The target was a helix-turn-helix domain-containing protein from the Terrabacteria group, possibly a single domain of the full protein.

Target sequence: MADELEAAFGQVVRQLRESKGMSQEELSFACGRHRTYISLIERGKNSPSMRTLWMLADALGVRPDELVRVTVDRLGG

Starting nanobody, numbered sequentially along the chain: QVQLQESGGGLVQPGGSLRLSCIASGRTSSIYIMGWFRQVPGKERTFVSGITWSSGKTYYVNSVKGRFTISRDRAKNTVYLQMNSLKPEDTAVYYCAAGLHGSEDTYWGQGTQVTVSS

The two are predicted to dock like this:
């Protein structure tokens, strides 16, 4: 259950990042995190905090609720 | 592996402009991205703008789009942030940051204060 959530969220981040032409390292930089941070998120290895969700949304140019909504859709909800 | 020095901060009235500069020294050949973050006391440092070093692709948070412009001069190892139409909400310490190939760490400057008030 929790693994499905992190995996779905990571896929959403990856798709949005790629649609904007950002590398994983560039998005990690925009989050103020170490270079491999986004790779871990996209592979479902890290669960983001609420603060991380807002930082990702800002860097990707979307609203935080959109990240959640698309993740819910991917889980079939 | 790199040292970053910001300049150009100051006090300005709402609607005014400032231009920040950041000079990188040291192992600058490994830089793949530079940018700006800002921090208000008691809050976390947040992204403002970034520019990829080789290709020059730019990124901005929504709150500064249309008002701030990032640029770089690779020959001088310098990144600039032109800040127009400044608002009191832009008041913060602005930090230059750099990402380097072959390093896990983000490198930071010491910060420059920008104050927007009447």

All structures and effects on binding were computed with a model, and none was measured.

## Mutant 1: G99K

Following G99K in CDR3 of the starting nanobody, predicted binding was greatly reduced. The glycine had only grazed target F29. Lysine lay against that ring and hydrogen-bonded to target S28, while binder E104 gained contact with target H34. However, binder Y32 lost its packing against target R35, and binder T106 lost F29. The long side chain probably won its contacts by displacing its neighbors.

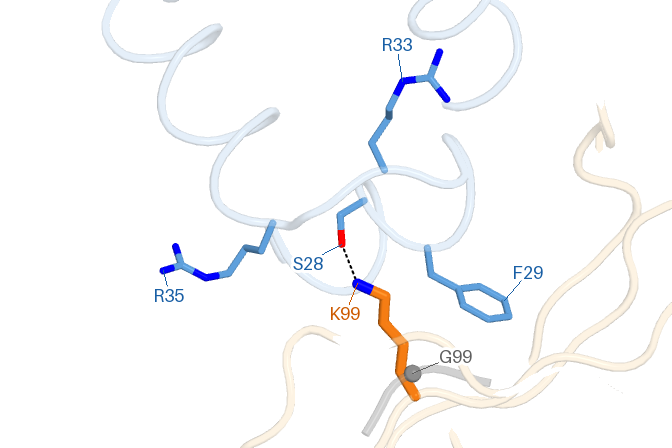
G99K is shown near target S28, F29, R33 and R35, with the old side chain gray, the new one orange and the target's residues blue. Only one of the repeated predictions is pictured each time, with dashes for its possible hydrogen bonds; the discussion ignores those that don't recur across predictions.

## Mutant 2: I33M

With I33M in CDR1, the nanobody was predicted to bind about as well as the starting design. Methionine rested against target E26 and F29, as isoleucine had, although binder T106 lost contact with F29. A flexible hydrophobic side chain of similar size appeared to be an adequate replacement but offered no advantage, so isoleucine stayed.

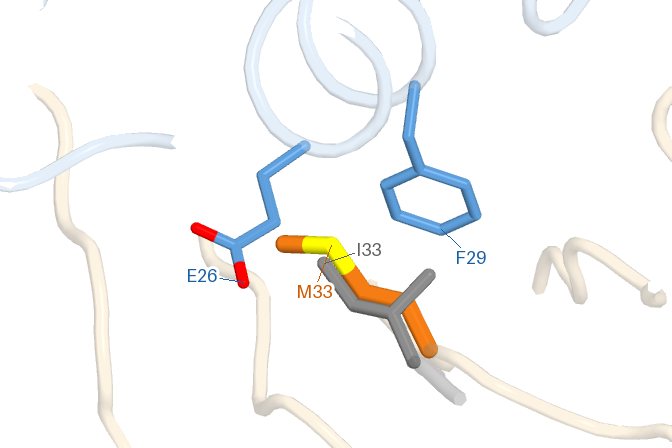
I33M is shown with target E26 and F29.

## Mutant 3: I33E

The I33E substitution appeared highly unfavorable to predicted binding. The model could not place this mutant on the target with confidence, so its contacts are unknown. In the earlier pose, glutamate would have put a negative charge beside target E26 and the nonpolar ring of F29, a plausible reason for the loss.

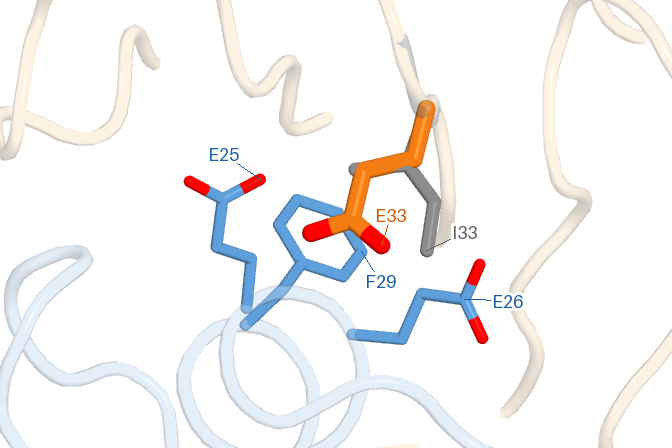
I33E is laid onto the earlier design's pose, with target E25, E26 and F29.

## Mutant 4: I33Y

After I33Y, computed binding fell sharply. Again, no reliable arrangement of the complex emerged. Tyrosine is uncharged, but its rigid ring may have been too large for the space against target E26 and F29. Together, the substitutions here suggested a need for a nonpolar side chain of moderate size.

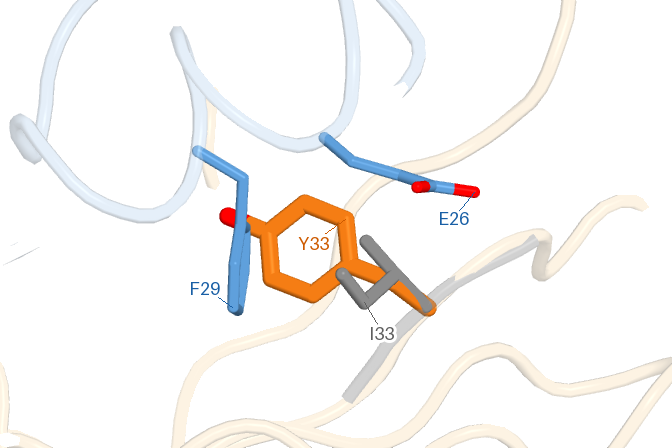
I33Y is laid onto the earlier design's pose, with target E26 and F29.

## Mutant 5: A97Y

Carrying A97Y at the base of CDR3, the nanobody was expected to bind far more loosely. Alanine had touched target F29, whereas the tyrosine mutant yielded no trustworthy pose. Where a methyl group already reaches the target, an aromatic ring may simply not fit. The starting nanobody remained the working design.

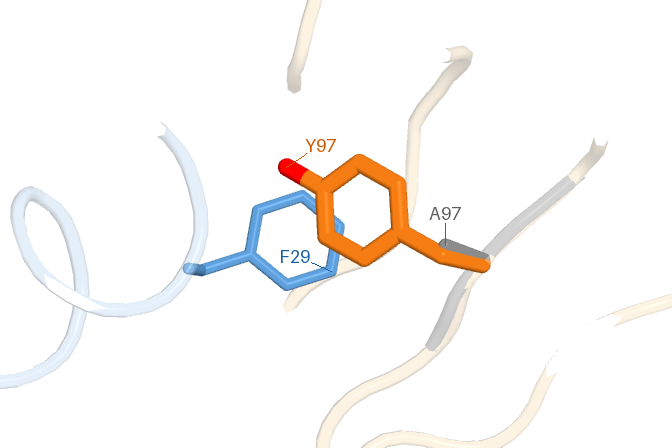
A97Y is laid onto the earlier design's pose, with target F29.

## Mutant 6: T106V

In the model, T106V in CDR3 was favorable to binding. Threonine had lain against target F29, and valine kept that contact while also reaching target G32. The two side chains have nearly the same shape, but valine has a methyl in place of the hydroxyl. This probably suited the nonpolar surface without demanding extra room. The mutant became the working design.

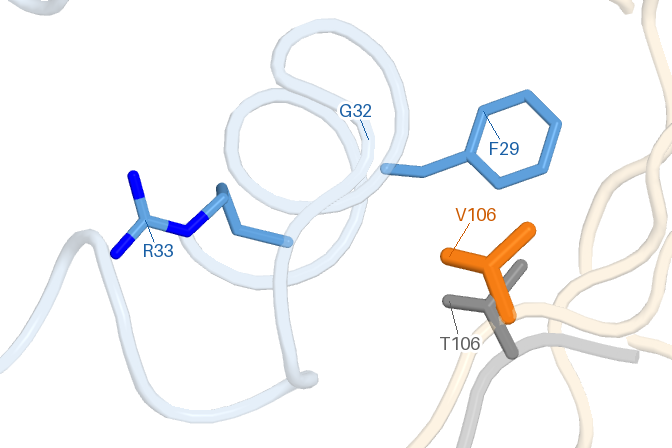
T106V is shown with target F29, G32 and R33.

## Mutant 7: Y59L

Following Y59L in CDR2, predicted binding was enhanced. Leucine preserved tyrosine's packing against target M22 and E26 but gave up its hydrogen bond to E26. Binder K57 now lay against E26 and formed a salt bridge with it, and framework F47 gained contact with target F29. Meanwhile, binder S103 and E104 lost their polar bonds to target R35.

The smaller side chain may have let lysine reach the glutamate, a gain that could have outweighed the losses in CDR3. The working design now carried T106V and Y59L.

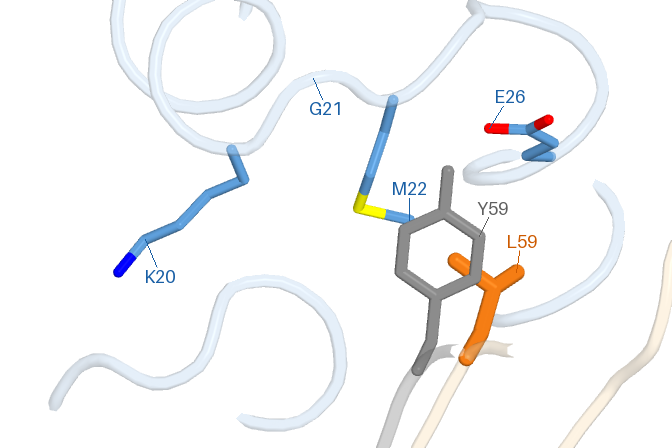
Y59L is shown with target K20, G21, M22 and E26.

## Mutant 8: G99L

With G99L in CDR3, the nanobody was predicted to bind much more loosely than the working design. Leucine pressed against target F29 and R35, but binder Y32 again lost R35, and binder V106 lost a contact it had with target R33. Binder T52 exchanged packing against target E26 for a hydrogen bond. Since an uncharged residue also fared badly here, bulk seemed a likelier problem than charge.

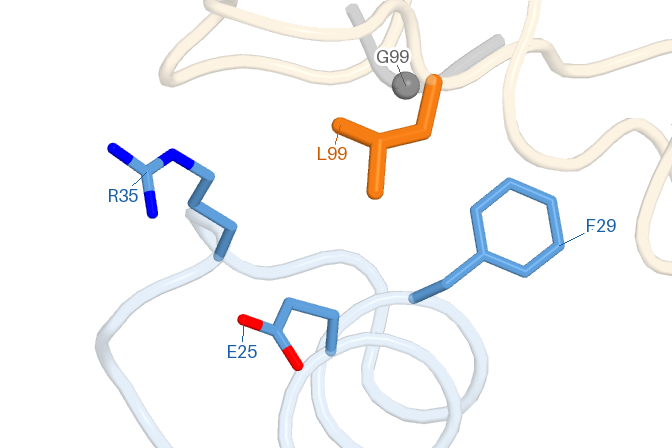
G99L is shown with target E25, F29 and R35.

## Mutant 9: K57L

Placed in CDR2 of the working design, K57L appeared strongly unfavorable to computed binding. Lysine had hydrogen-bonded to the backbone of target G21, besides packing and pairing with target E26. Leucine could form neither polar bond and only brushed target K20, G21 and E26. Binder L59 also lost E26, and binder V106 lost target G32 and R33. A restored salt bridge between binder E104 and target R35 evidently did not compensate.

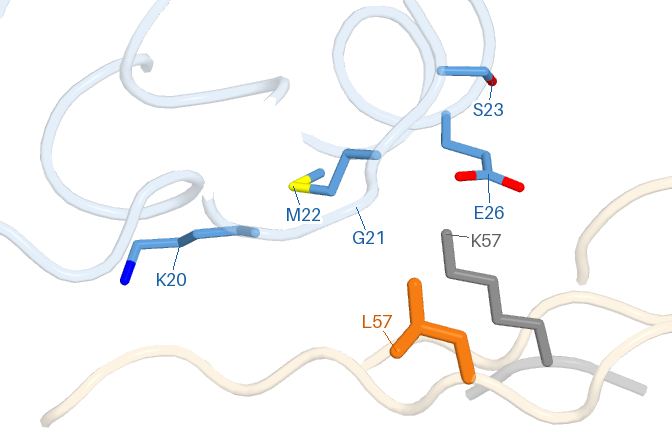
K57L is shown with target K20, G21, M22, S23 and E26.

## Mutant 10: V106I

After V106I in CDR3, predicted binding was essentially unaltered. Valine had contacted target F29, G32 and R33. Isoleucine kept F29 and R33 but not G32, while binder H101 gained contact with target R35. Either branched hydrophobic residue seemed to suit this surface, and valine was retained.

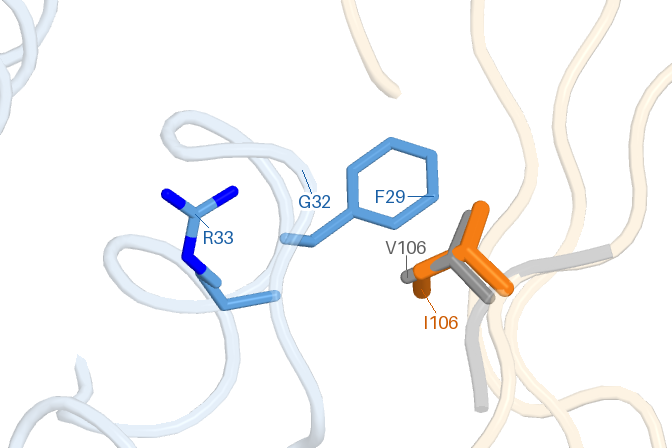
V106I is shown with target F29, G32 and R33.

## Mutant 11: E104D

The CDR3 mutant E104D was expected to bind much like the working design. Glutamate by now only skimmed target H34, and aspartate made similarly faint contact with H34 and R35. Neither acid formed a salt bridge in this setting, which may explain why shortening the side chain mattered so little. The substitution was not kept.

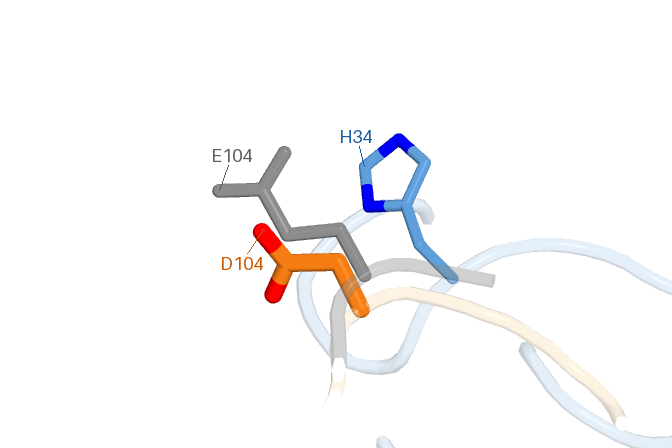
E104D is shown with target H34.

## Mutant 12: K57T

The K57T substitution in CDR2 seemed unfavorable to predicted binding. Threonine scarcely reached target E26, and both the salt bridge and the hydrogen bond to the backbone of target G21 disappeared. The penalty was smaller than with leucine, but a short polar residue was still no replacement. Lysine's combination of length and positive charge was probably what mattered, and it stayed.

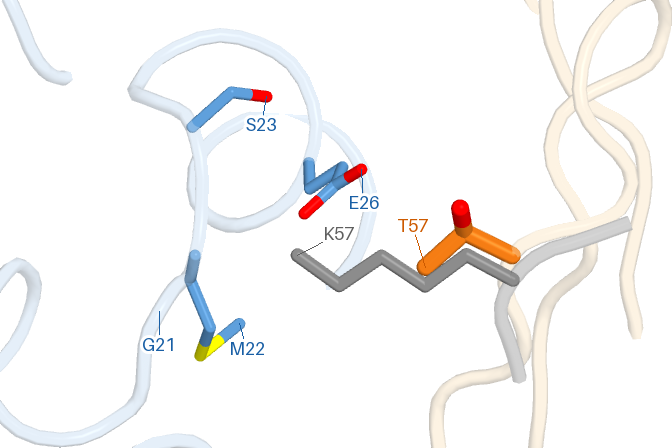
K57T is shown with target G21, M22, S23 and E26.

## Mutant 13: G99V

Following G99V in CDR3, modelled binding was greatly reduced. Valine reached target F29 and R35, while binder Y32 lost R35 and binder V106 lost target G32. Every side chain tried here had added contact with F29 and separated Y32 from R35. Glycine may have been needed to leave room, or to permit a backbone shape that other residues disfavor.

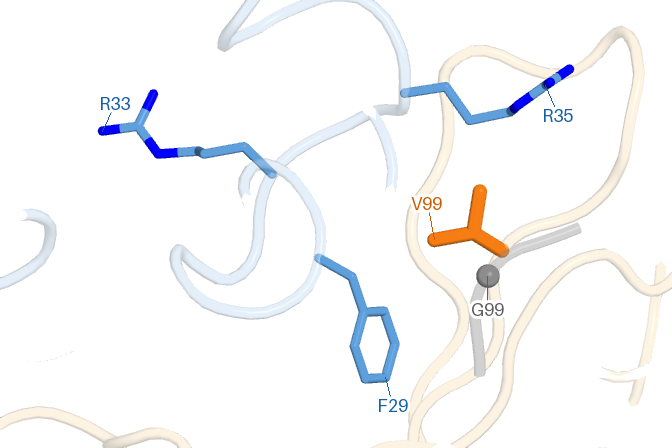
G99V is shown with target F29, R33 and R35.

## Mutant 14: G102W

With G102W in CDR3, the nanobody was predicted to bind about as tightly as the working design. Neither glycine nor tryptophan made lasting contact with the target. Unlike position 99, this part of the loop accepted a large residue, presumably because it lay clear of the interface. The substitution was not carried forward.

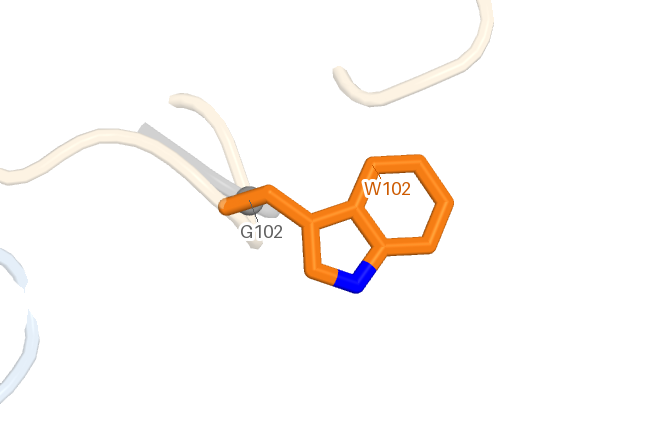
G102W is shown with no target residue close enough to be drawn.

## Mutant 15: G102D

The G102D substitution appeared inconsequential for computed binding. Aspartate, like the glycine it replaced, found no steady partner on the target. Tolerance of both a bulky ring and a negative charge suggested that this position was exposed to solvent. The working design kept glycine.

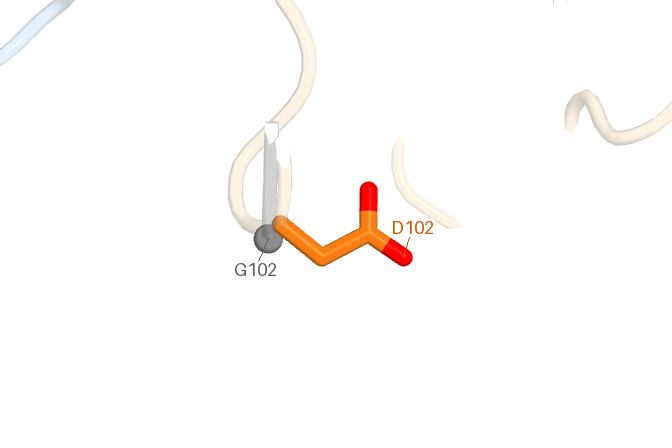
G102D is shown with no target residue close enough to be drawn.

## Mutant 16: E104G

After E104G in CDR3, predicted binding was enhanced. Glutamate had made only marginal contact with target H34, whereas the glycine backbone hydrogen-bonded to the backbone of target R35. Binder S103 also gained a backbone hydrogen bond to H34, although binder V106 lost target R33. Removing the side chain, which aspartate had merely shortened, probably let CDR3 settle against the target loop. The substitution was kept.

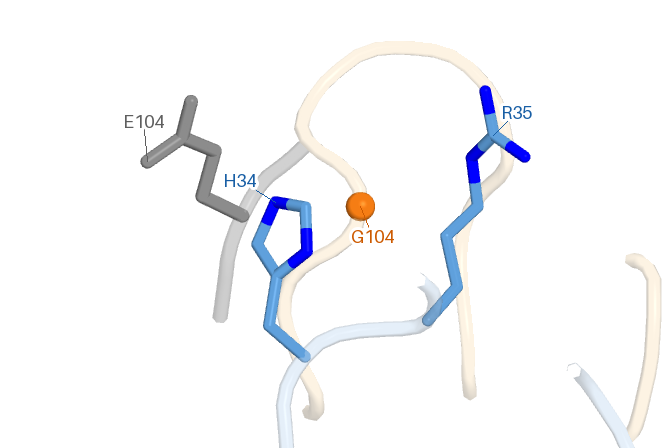
E104G is shown with target H34 and R35.

## The resulting design

The best design combined Y59L, E104G and T106V. It was predicted to bind far better than the starting nanobody, and its interface was modelled with confidence.

Final sequence: QVQLQESGGGLVQPGGSLRLSCIASGRTSSIYIMGWFRQVPGKERTFVSGITWSSGKTLYVNSVKGRFTISRDRAKNTVYLQMNSLKPEDTAVYYCAAGLHGSGDVYWGQGTQVTVSS

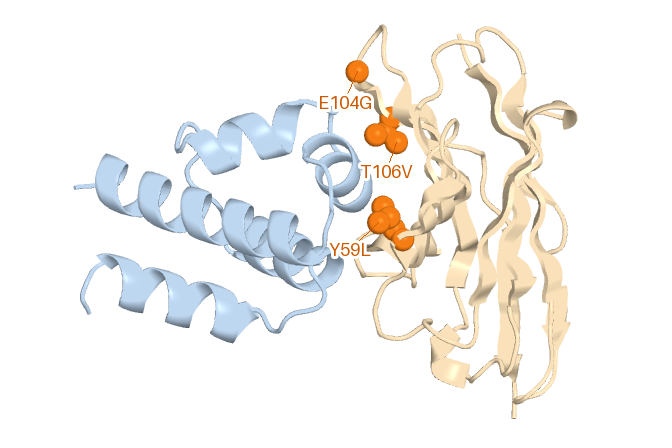
The whole final complex is shown with the target pale blue, the binder pale orange and the side chains that differ from the start as orange spheres.

## What the target wants from a binder

The predictions favored a close, nonpolar fit around target F29, which was surrounded by binder I33, F37, F47, A97 and V106. Isoleucine or methionine suited position 33, alanine suited 97, and valine or isoleucine suited 106. Around target E26, they favored lysine at binder position 57, supplying a salt bridge and a hydrogen bond to the G21 backbone, with leucine at 59 against target M22 and E26.

At the target loop containing H34 and R35, the model favored hydrogen bonds from the CDR3 backbone, with glycine at 104. Glycine at 99 was also preferred, apparently preserving the contact between binder Y32 and target R35. Framework E44 paired with target R51, although that contact was never tested by substitution, and binder position 102 seemed indifferent to change.

The predictions argued against charge or a large ring at binder position 33, a large ring at 97, added bulk at 99, and loss of the long, positive side chain at 57.